Engineer: What surface of the target does the binder cover?

Analyst: A largely hydrophobic stretch of β-sheet, bordered by charged loops and helices.

Engineer: The target is the TTHB210-like domain-containing protein from Thermus thermophilus: MNVSEALKGALPNFIPGLGTLYVDPSTLPEGPFLAYDRAGNLVKVVFMVPLKKLNESHKYVDIGTKTLRALGITRIDHVNLIPSGPHPGVSEPHYHIELVLVSVDQERKVLEGEPY

The starting design is a 66-residue minibinder: DLEVEIEASGGTLTVRIRLNEDDDDLASRVEKNFSELQKKDGRPFPYKFRAERDGDFLTIKLTALQ

Backbone model:
């Protein structure tokens, strides 16, 4: 499901530094969200973990494993951990945990911005 | 298969990723990239960040500084 369409355009379809996001609605709010560049290439897999969960002692086991397996993702290049404020789709402060499949320089290039 | 665990407890976010391949530089690449993003942005980052590879697992911890 395209996130921008599901939110009726409250978020741009392509978000600089993040890409075009797709998600299975049954996995909300955490995801995984699939982030594509403008050419339709998968760049990163993003999880969104609300900050209040840090105070509630919550554990996600095998989060996104089914999606990673279905997409054949077996390695990552790097990981971004990014604090984020509320935005459409996630109404509370949260972290982006990003499993990035391409180099740092390529990520910045094809997503047209810093992930931060 | 990559397996991901995320645990949030006591002001600490822990991410554990089971890796399929030997990538001895992954933990260093994660810490370097994070440090560079922090410097480039210029914002204070009130969190302690660590990444460590132990066997098949990459463990990343983000702890809020008081």
């Amino acid at each position: 499901m395209n996130v921008s369409e599901a939110l009726k355009g409250a978020l741009p379809n392509f978000i600089p530094g993040l890409g075009t996001l797709y998600v299975d609605p049954s996995t909300l709010p955490e995801g995984p969200f699939l982030a594509y560049d403008r050419a339709g290439n998968l760049v990163k897999v993003v999880f969104m973990v609300p900050l209040k969960k840090l105070n509630e002692s919550h554990k996600y086991v095998d989060i996104g494993t089914k999606t990673l397996r279905a997409l054949g993702i077996t390695r990552i290049d790097h990981v971004n951990l990014i604090p984020s404020g509320p935005h459409p789709g996630v109404s509370e402060p949260h972290y982006h945990i990003e499993l990035v499949l391409v180099s740092v320089d390529q990520e910045r290039k094809v997503l047209e911005g810093e992930p931060y | 298969d990559l397996e991901v665990e995320i645990e949030a407890s006591g002001g600490t976010l822990t991410v554990r990723i089971r890796l399929n391949e030997d990538d001895d530089d992954l933990a260093s690449r994660v810490e370097k990239n994070f440090s560079e993003l922090q410097k480039k942005d210029g914002r204070p980052f009130p969190y302690k960040f660590r990444a460590e590879r132990d066997g098949d697992f990459l463990t990343i911890k983000l702890t809020a500084l008081q």

Analyst: All structures here are computed, and every outcome reflects a model's assessment of the interface, with nothing measured.

Engineer: How does a mutant with Asp1→Lys, Val4→Leu, Ile6→Met and Ser9→His stack up against the starting design?

Analyst: Behind it in predicted binding. In the binder's first strand, Leu4 gains the target's Phe47, but Met6 loses the target's Ile97. Lys1 replaces a salt bridge to the target's Arg69 with like charges, a plausible cost.

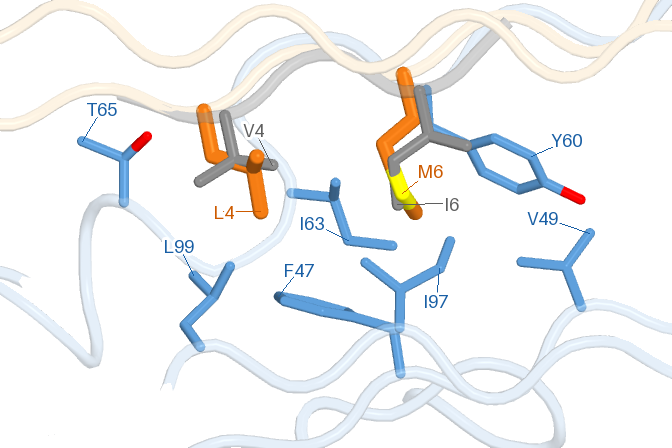
Ile6→Met and Val4→Leu near target Phe47, Ile63 and Ile97, with old side chains gray, new ones orange and target residues blue. Dashes in these pictures mark polar contacts in a single prediction; only those that persist from model to model count as bonds in the text.

Engineer: How would binding shift with Ile6→Ser and Leu37→Tyr?

Analyst: It would likely weaken sharply, and the model cannot place this mutant reliably. The binder's Ile6 sits among the target's Phe47, Val49, Tyr60, Ile63 and Ile97, which small, polar serine probably suits poorly. Tyr37 may also contribute.

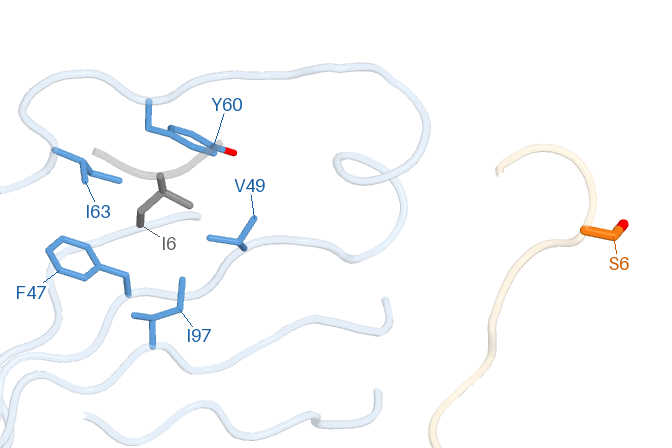
Ile6→Ser overlaid on the earlier pose, near target Phe47, Tyr60 and Ile97.

Engineer: Do Val4→Ile and Leu37→Phe strengthen binding?

Analyst: No, predicted binding stays about the same. Ile4 adds the target's Phe47, Leu68 and Leu99, while Phe37, in the binder's helix, trades the target's Pro115 for Pro83 and Tyr116. The extra packing brings no evident benefit, so the starting design stays.

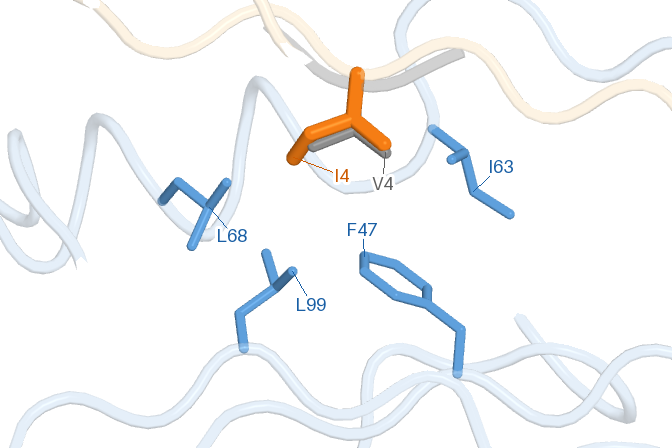
Val4→Ile near target Phe47, Ile63, Leu68 and Leu99.

Engineer: Before I order Leu2→Ala, Ile6→Gln, Asn33→Phe and Phe45→Asp, do they hurt binding?

Analyst: Yes, predicted binding suffers badly, with no dependable pose. The changes remove hydrophobic side chains resting on the target's Ile73, Ile97 and Pro83, plus a hydrogen bond to its Asn80. Any of these losses could matter.

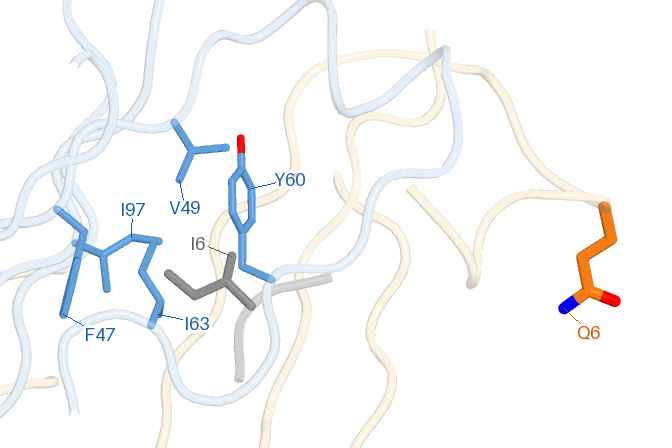
Ile6→Gln overlaid on the earlier pose, near target Phe47, Ile63 and Ile97.

Engineer: Where does a mutant with Glu3→Arg, Glu5→Ser, Glu21→Ala and Ile60→Val stand against the starting design?

Analyst: Ahead of it in the predictions, becoming the best design so far. The binder's Glu3 sat beside the target's equally negative Asp62, whereas Arg3 forms a salt bridge there, though near the target's positive Arg69. Ser5 gives up the bridge to the target's Lys59, but the binder's Glu7 takes over. Better charge matching may explain the gain, although no change is isolated.

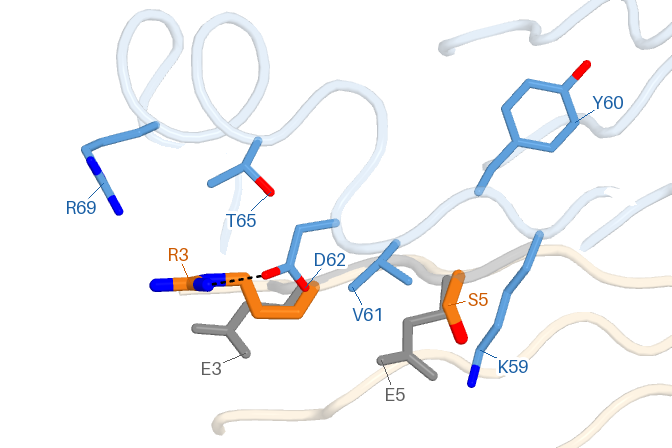
Glu3→Arg and Glu5→Ser near target Lys59, Asp62 and Arg69.

Engineer: How would binding respond to adding Ala8→Lys, Leu26→Val and Leu37→Arg?

Analyst: It would probably strengthen, and these changes carry forward. The binder's Leu37 rested on the target's Pro115. Arg37 keeps that contact, hydrogen-bonds to the target's Asn80 and forms salt bridges with its Glu107 and Glu114. A long, positive side chain seems suited to this acidic patch, though Lys8 may help by reaching the target's Tyr95.

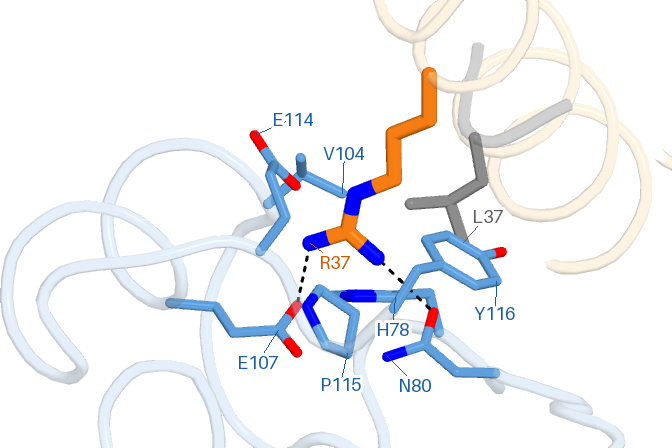
Leu37→Arg near target Asn80, Glu107, Glu114 and Pro115.

Engineer: Is binding stronger with Arg29→Asn, Arg37→Phe, Tyr47→Ile and Phe49→Ala?

Analyst: No, it is predicted to be much weaker. The binder loses salt bridges to the target's Asp77, Glu107 and Glu114, and its shortened residues 47 and 49 largely let go of the target's Pro83 and Leu81. Phe37 appeared in an earlier neutral mutant, so lost bridges and packing seem likelier causes than its ring.

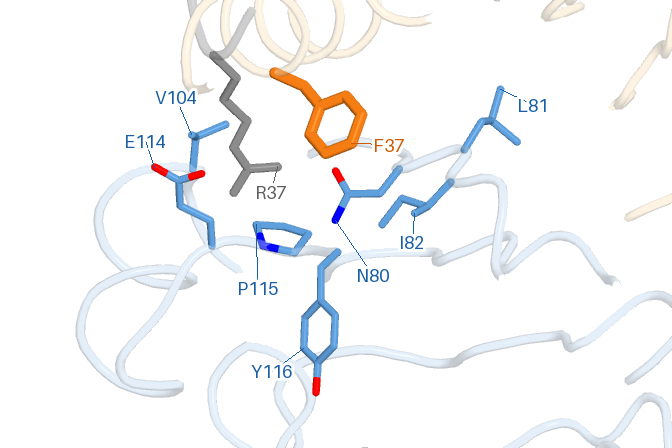
Arg37→Phe near target Asn80, Ile82 and Glu114.

Engineer: Would Asp23→Gln and Ser35→Ala harm binding?

Analyst: No, they are essentially neutral in the model and are not kept. The binder's loop residue 23 exchanges a salt bridge with the target's Arg75 for packing on it and a hydrogen bond to the backbone of its Ile76, perhaps an even trade. Binder residue 35 makes no lasting contact either way.

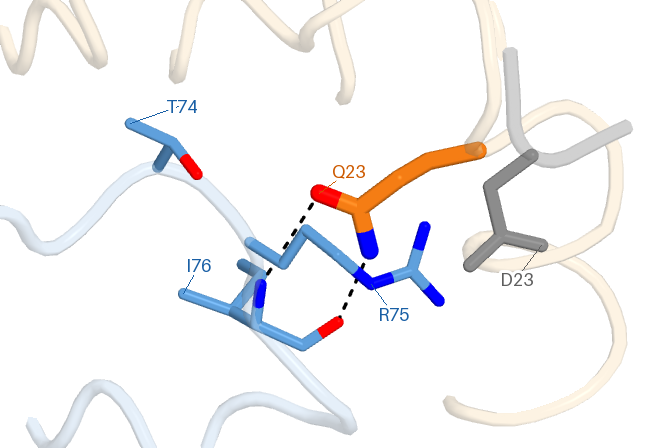
Asp23→Gln near target Thr74, Arg75 and Ile76.

Engineer: How do Lys8→Trp, Asn20→Leu and Tyr47→Trp compare with the best design so far?

Analyst: They fall behind in predicted binding. Trp8, in the binder's first strand, keeps the target's Tyr95 but loses its Leu54. Leu20 and Trp47 actually gain packing, on the target's Thr74 and Tyr95, so contacts alone don't explain the decline.

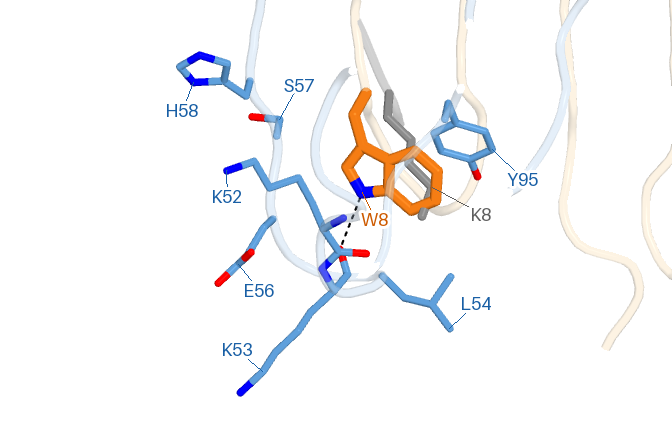
Lys8→Trp near target Leu54 and Tyr95.

Engineer: What happens to binding with Asp1→Thr, Ile17→Arg, Gln38→Tyr and Phe49→Ile?

Analyst: It would likely weaken greatly, and no credible pose emerges. Ile17, in the binder's second strand, lay against the target's Leu99, where burying a charge could be costly. The changes also remove the acid paired with the target's Arg69 and the ring on its Leu81.

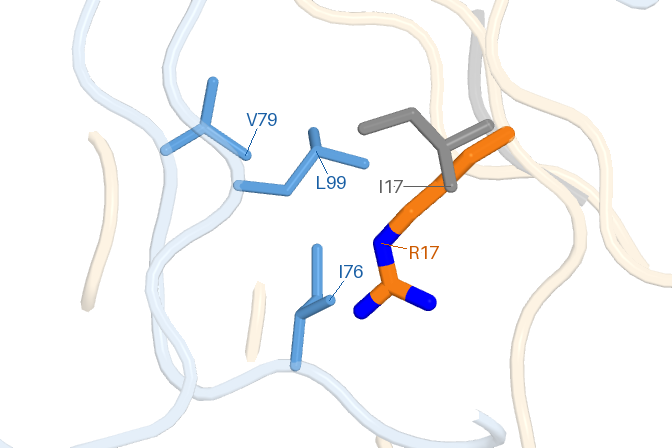
Ile17→Arg overlaid on the earlier pose, near target Ile76, Val79 and Leu99.

Engineer: Do Val26→Met and Lys61→Arg improve binding?

Analyst: No, predicted binding gets weaker. Met26 reaches from the binder's helix to the target's Ile76, while binder residue 61 still only grazes the target's Leu81. The binder's Glu7 loses its salt bridge to the target's Lys59, but the connection to these changes is unclear.

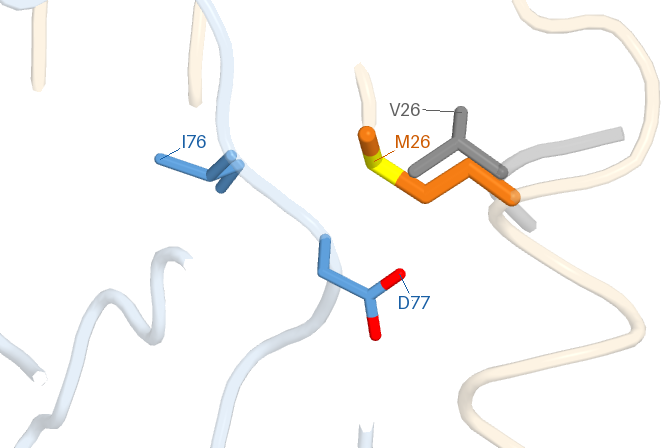
Val26→Met near target Ile76 and Asp77.

Engineer: Before I list Asp1→Tyr and Phe45→Asn for ordering, do they cost any binding?

Analyst: Yes, modelled binding suffers. Tyr1 lies against the target's Thr65, Leu68 and Arg69, hydrogen-bonding to the last but giving up the salt bridge. Asn45 no longer holds the target's Pro83, where the binder's loop had an aromatic ring. Those losses may outweigh the new packing.

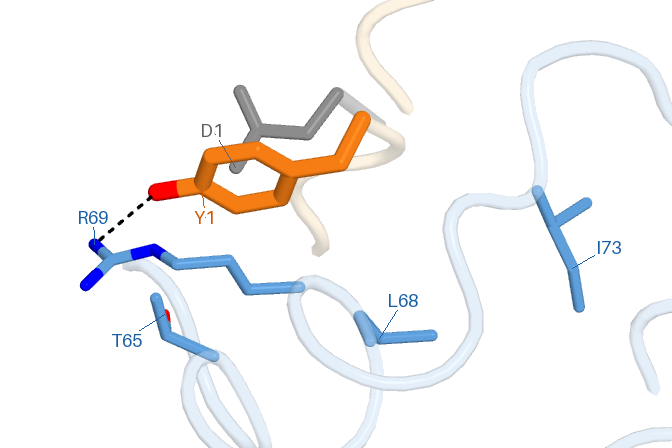
Asp1→Tyr near target Thr65, Leu68 and Arg69.

Engineer: How does a mutant with Val15→Ser, Arg29→His and Phe45→Ile measure up?

Analyst: Far behind the best design so far in predicted binding, with its placement uncertain. Ser15 puts a polar group where the binder met the target's Leu81 and Ile97. Shorter, mostly uncharged His29 is unlikely to keep the bridge to the target's Asp77, and Ile45 removes the ring on its Pro83.

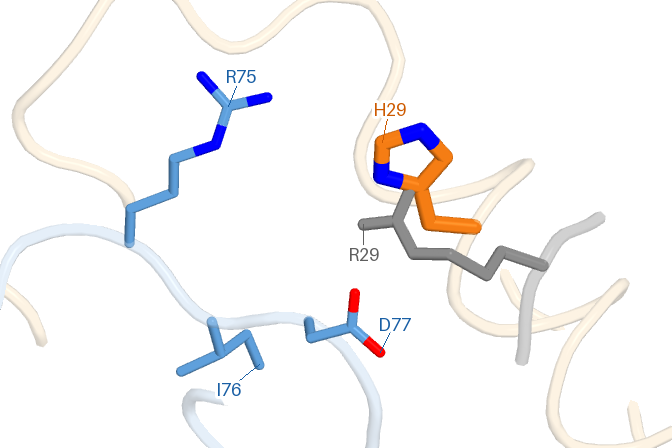
Arg29→His overlaid on the earlier pose, near target Arg75, Ile76 and Asp77.

Engineer: Which way would Val30→Thr and Lys40→Arg move binding?

Analyst: It would probably strengthen, making this the best design so far. In the binder's helix, Val30 touched the target's His78. Similarly sized Thr30 nestles against the target's Val79 and hydrogen-bonds to its backbone. Arg40 forms a salt bridge with the target's Glu114, where Lys40 had no stable contact, though Arg37 loses its bridge to the target's Glu107. Either change could drive the gain.

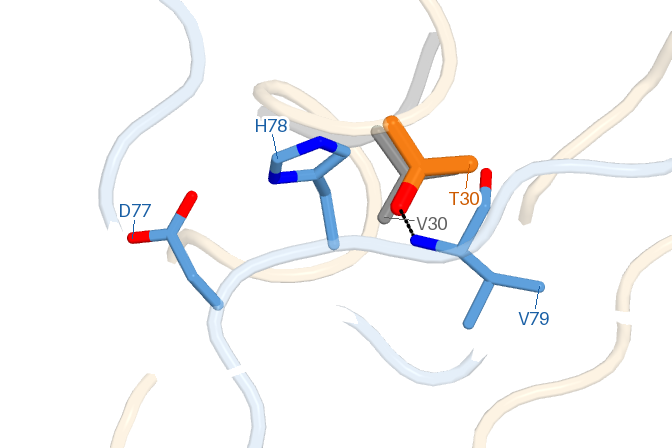
Val30→Thr near target Asp77, His78 and Val79.

Engineer: Do Leu2→Ser, Arg3→Val and Glu7→Pro tighten binding?

Analyst: No, predicted binding gets much weaker, and the binder shifts position. Ser2 leaves the target's Ile73 and Thr74, Val3 loses the bridge to its Asp62, and the binder's Val4 loses its backbone hydrogen bonds. Proline suits strands poorly, so Pro7 may help unpair this edge.

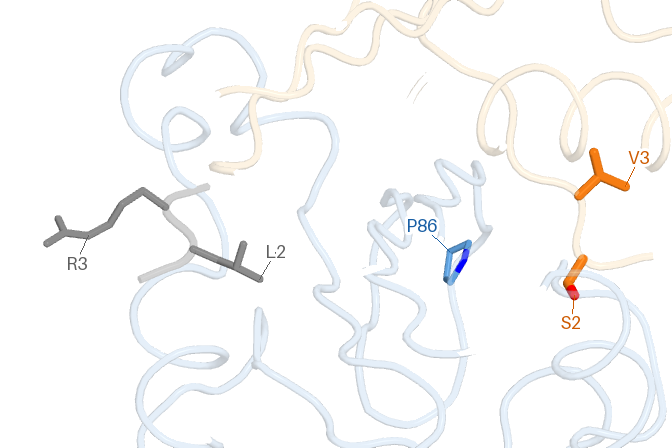
Leu2→Ser and Arg3→Val near target Pro86, with the old binder overlaid on the new pose.

Engineer: Before ordering Ile6→Pro, Glu7→Asp, Ala21→Ser and Asp41→Leu, should I expect them to hurt binding?

Analyst: Yes, binding is expected to suffer. The binder's Ile6 packed into the hydrophobic patch and shared backbone hydrogen bonding with the target's Tyr60. Pro6, which lacks a backbone NH, does neither. Asp7 loses the target's Lys59, and Leu41 loses a hydrogen bond to its Tyr116.

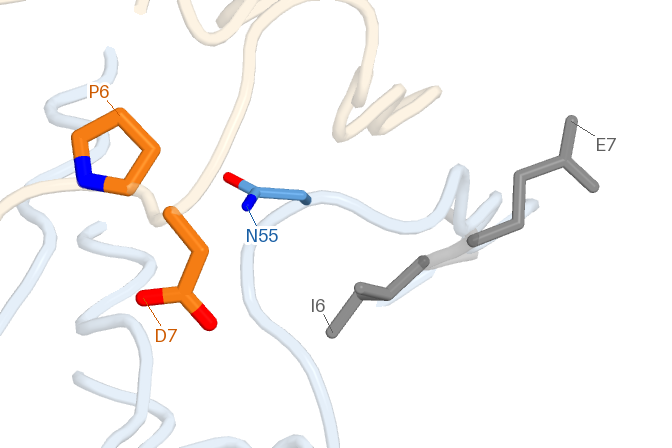
Ile6→Pro and Glu7→Asp near target Asn55, with the old binder overlaid on the new pose.

Engineer: Which design is best overall?

Analyst: The one combining Glu3→Arg, Glu5→Ser, Ala8→Lys, Glu21→Ala, Leu26→Val, Val30→Thr, Leu37→Arg, Lys40→Arg and Ile60→Val. Its interface is modelled with confidence, and it is predicted to bind far better than the start.

Its sequence is: DLRVSIEKSGGTLTVRIRLNADDDDVASRTEKNFSERQKRDGRPFPYKFRAERDGDFLTVKLTALQ

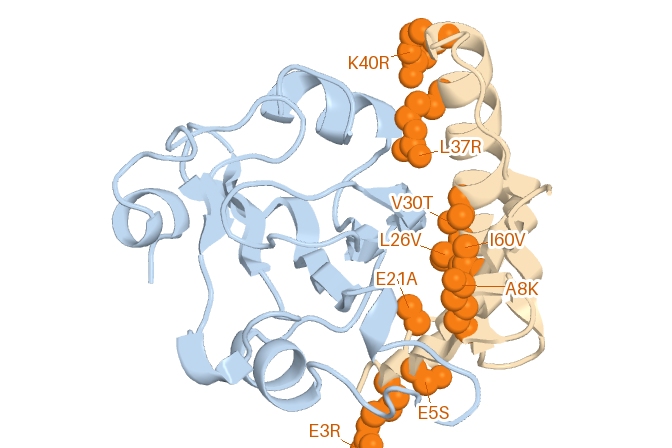
The whole final complex, with the target pale blue, the binder pale orange and side chains that differ from the start as orange spheres.

Engineer: What does this target want from a binder?

Analyst: The predictions favor an intact first strand, with binder Val4 and Ile6 pairing with the target's backbone at Tyr60, Asp62 and Ile63. They favor hydrophobic side chains at binder positions 2, 6, 13, 15 and 17, and aromatic rings at 45, 47 and 49 over the target's Leu81 and Pro83.

Around that core, they favor matched polar partners: binder Asp1 with target Arg69, Arg3 with Asp62, Arg29 with Asp77, Thr30 with the Val79 backbone, and Arg37 and Arg40 around Asn80 and Glu114. They disfavor proline in the pairing strand, polar or charged replacements in the core, and trading away salt bridges for bulk. Every mutant combines changes, so each preference remains an inference.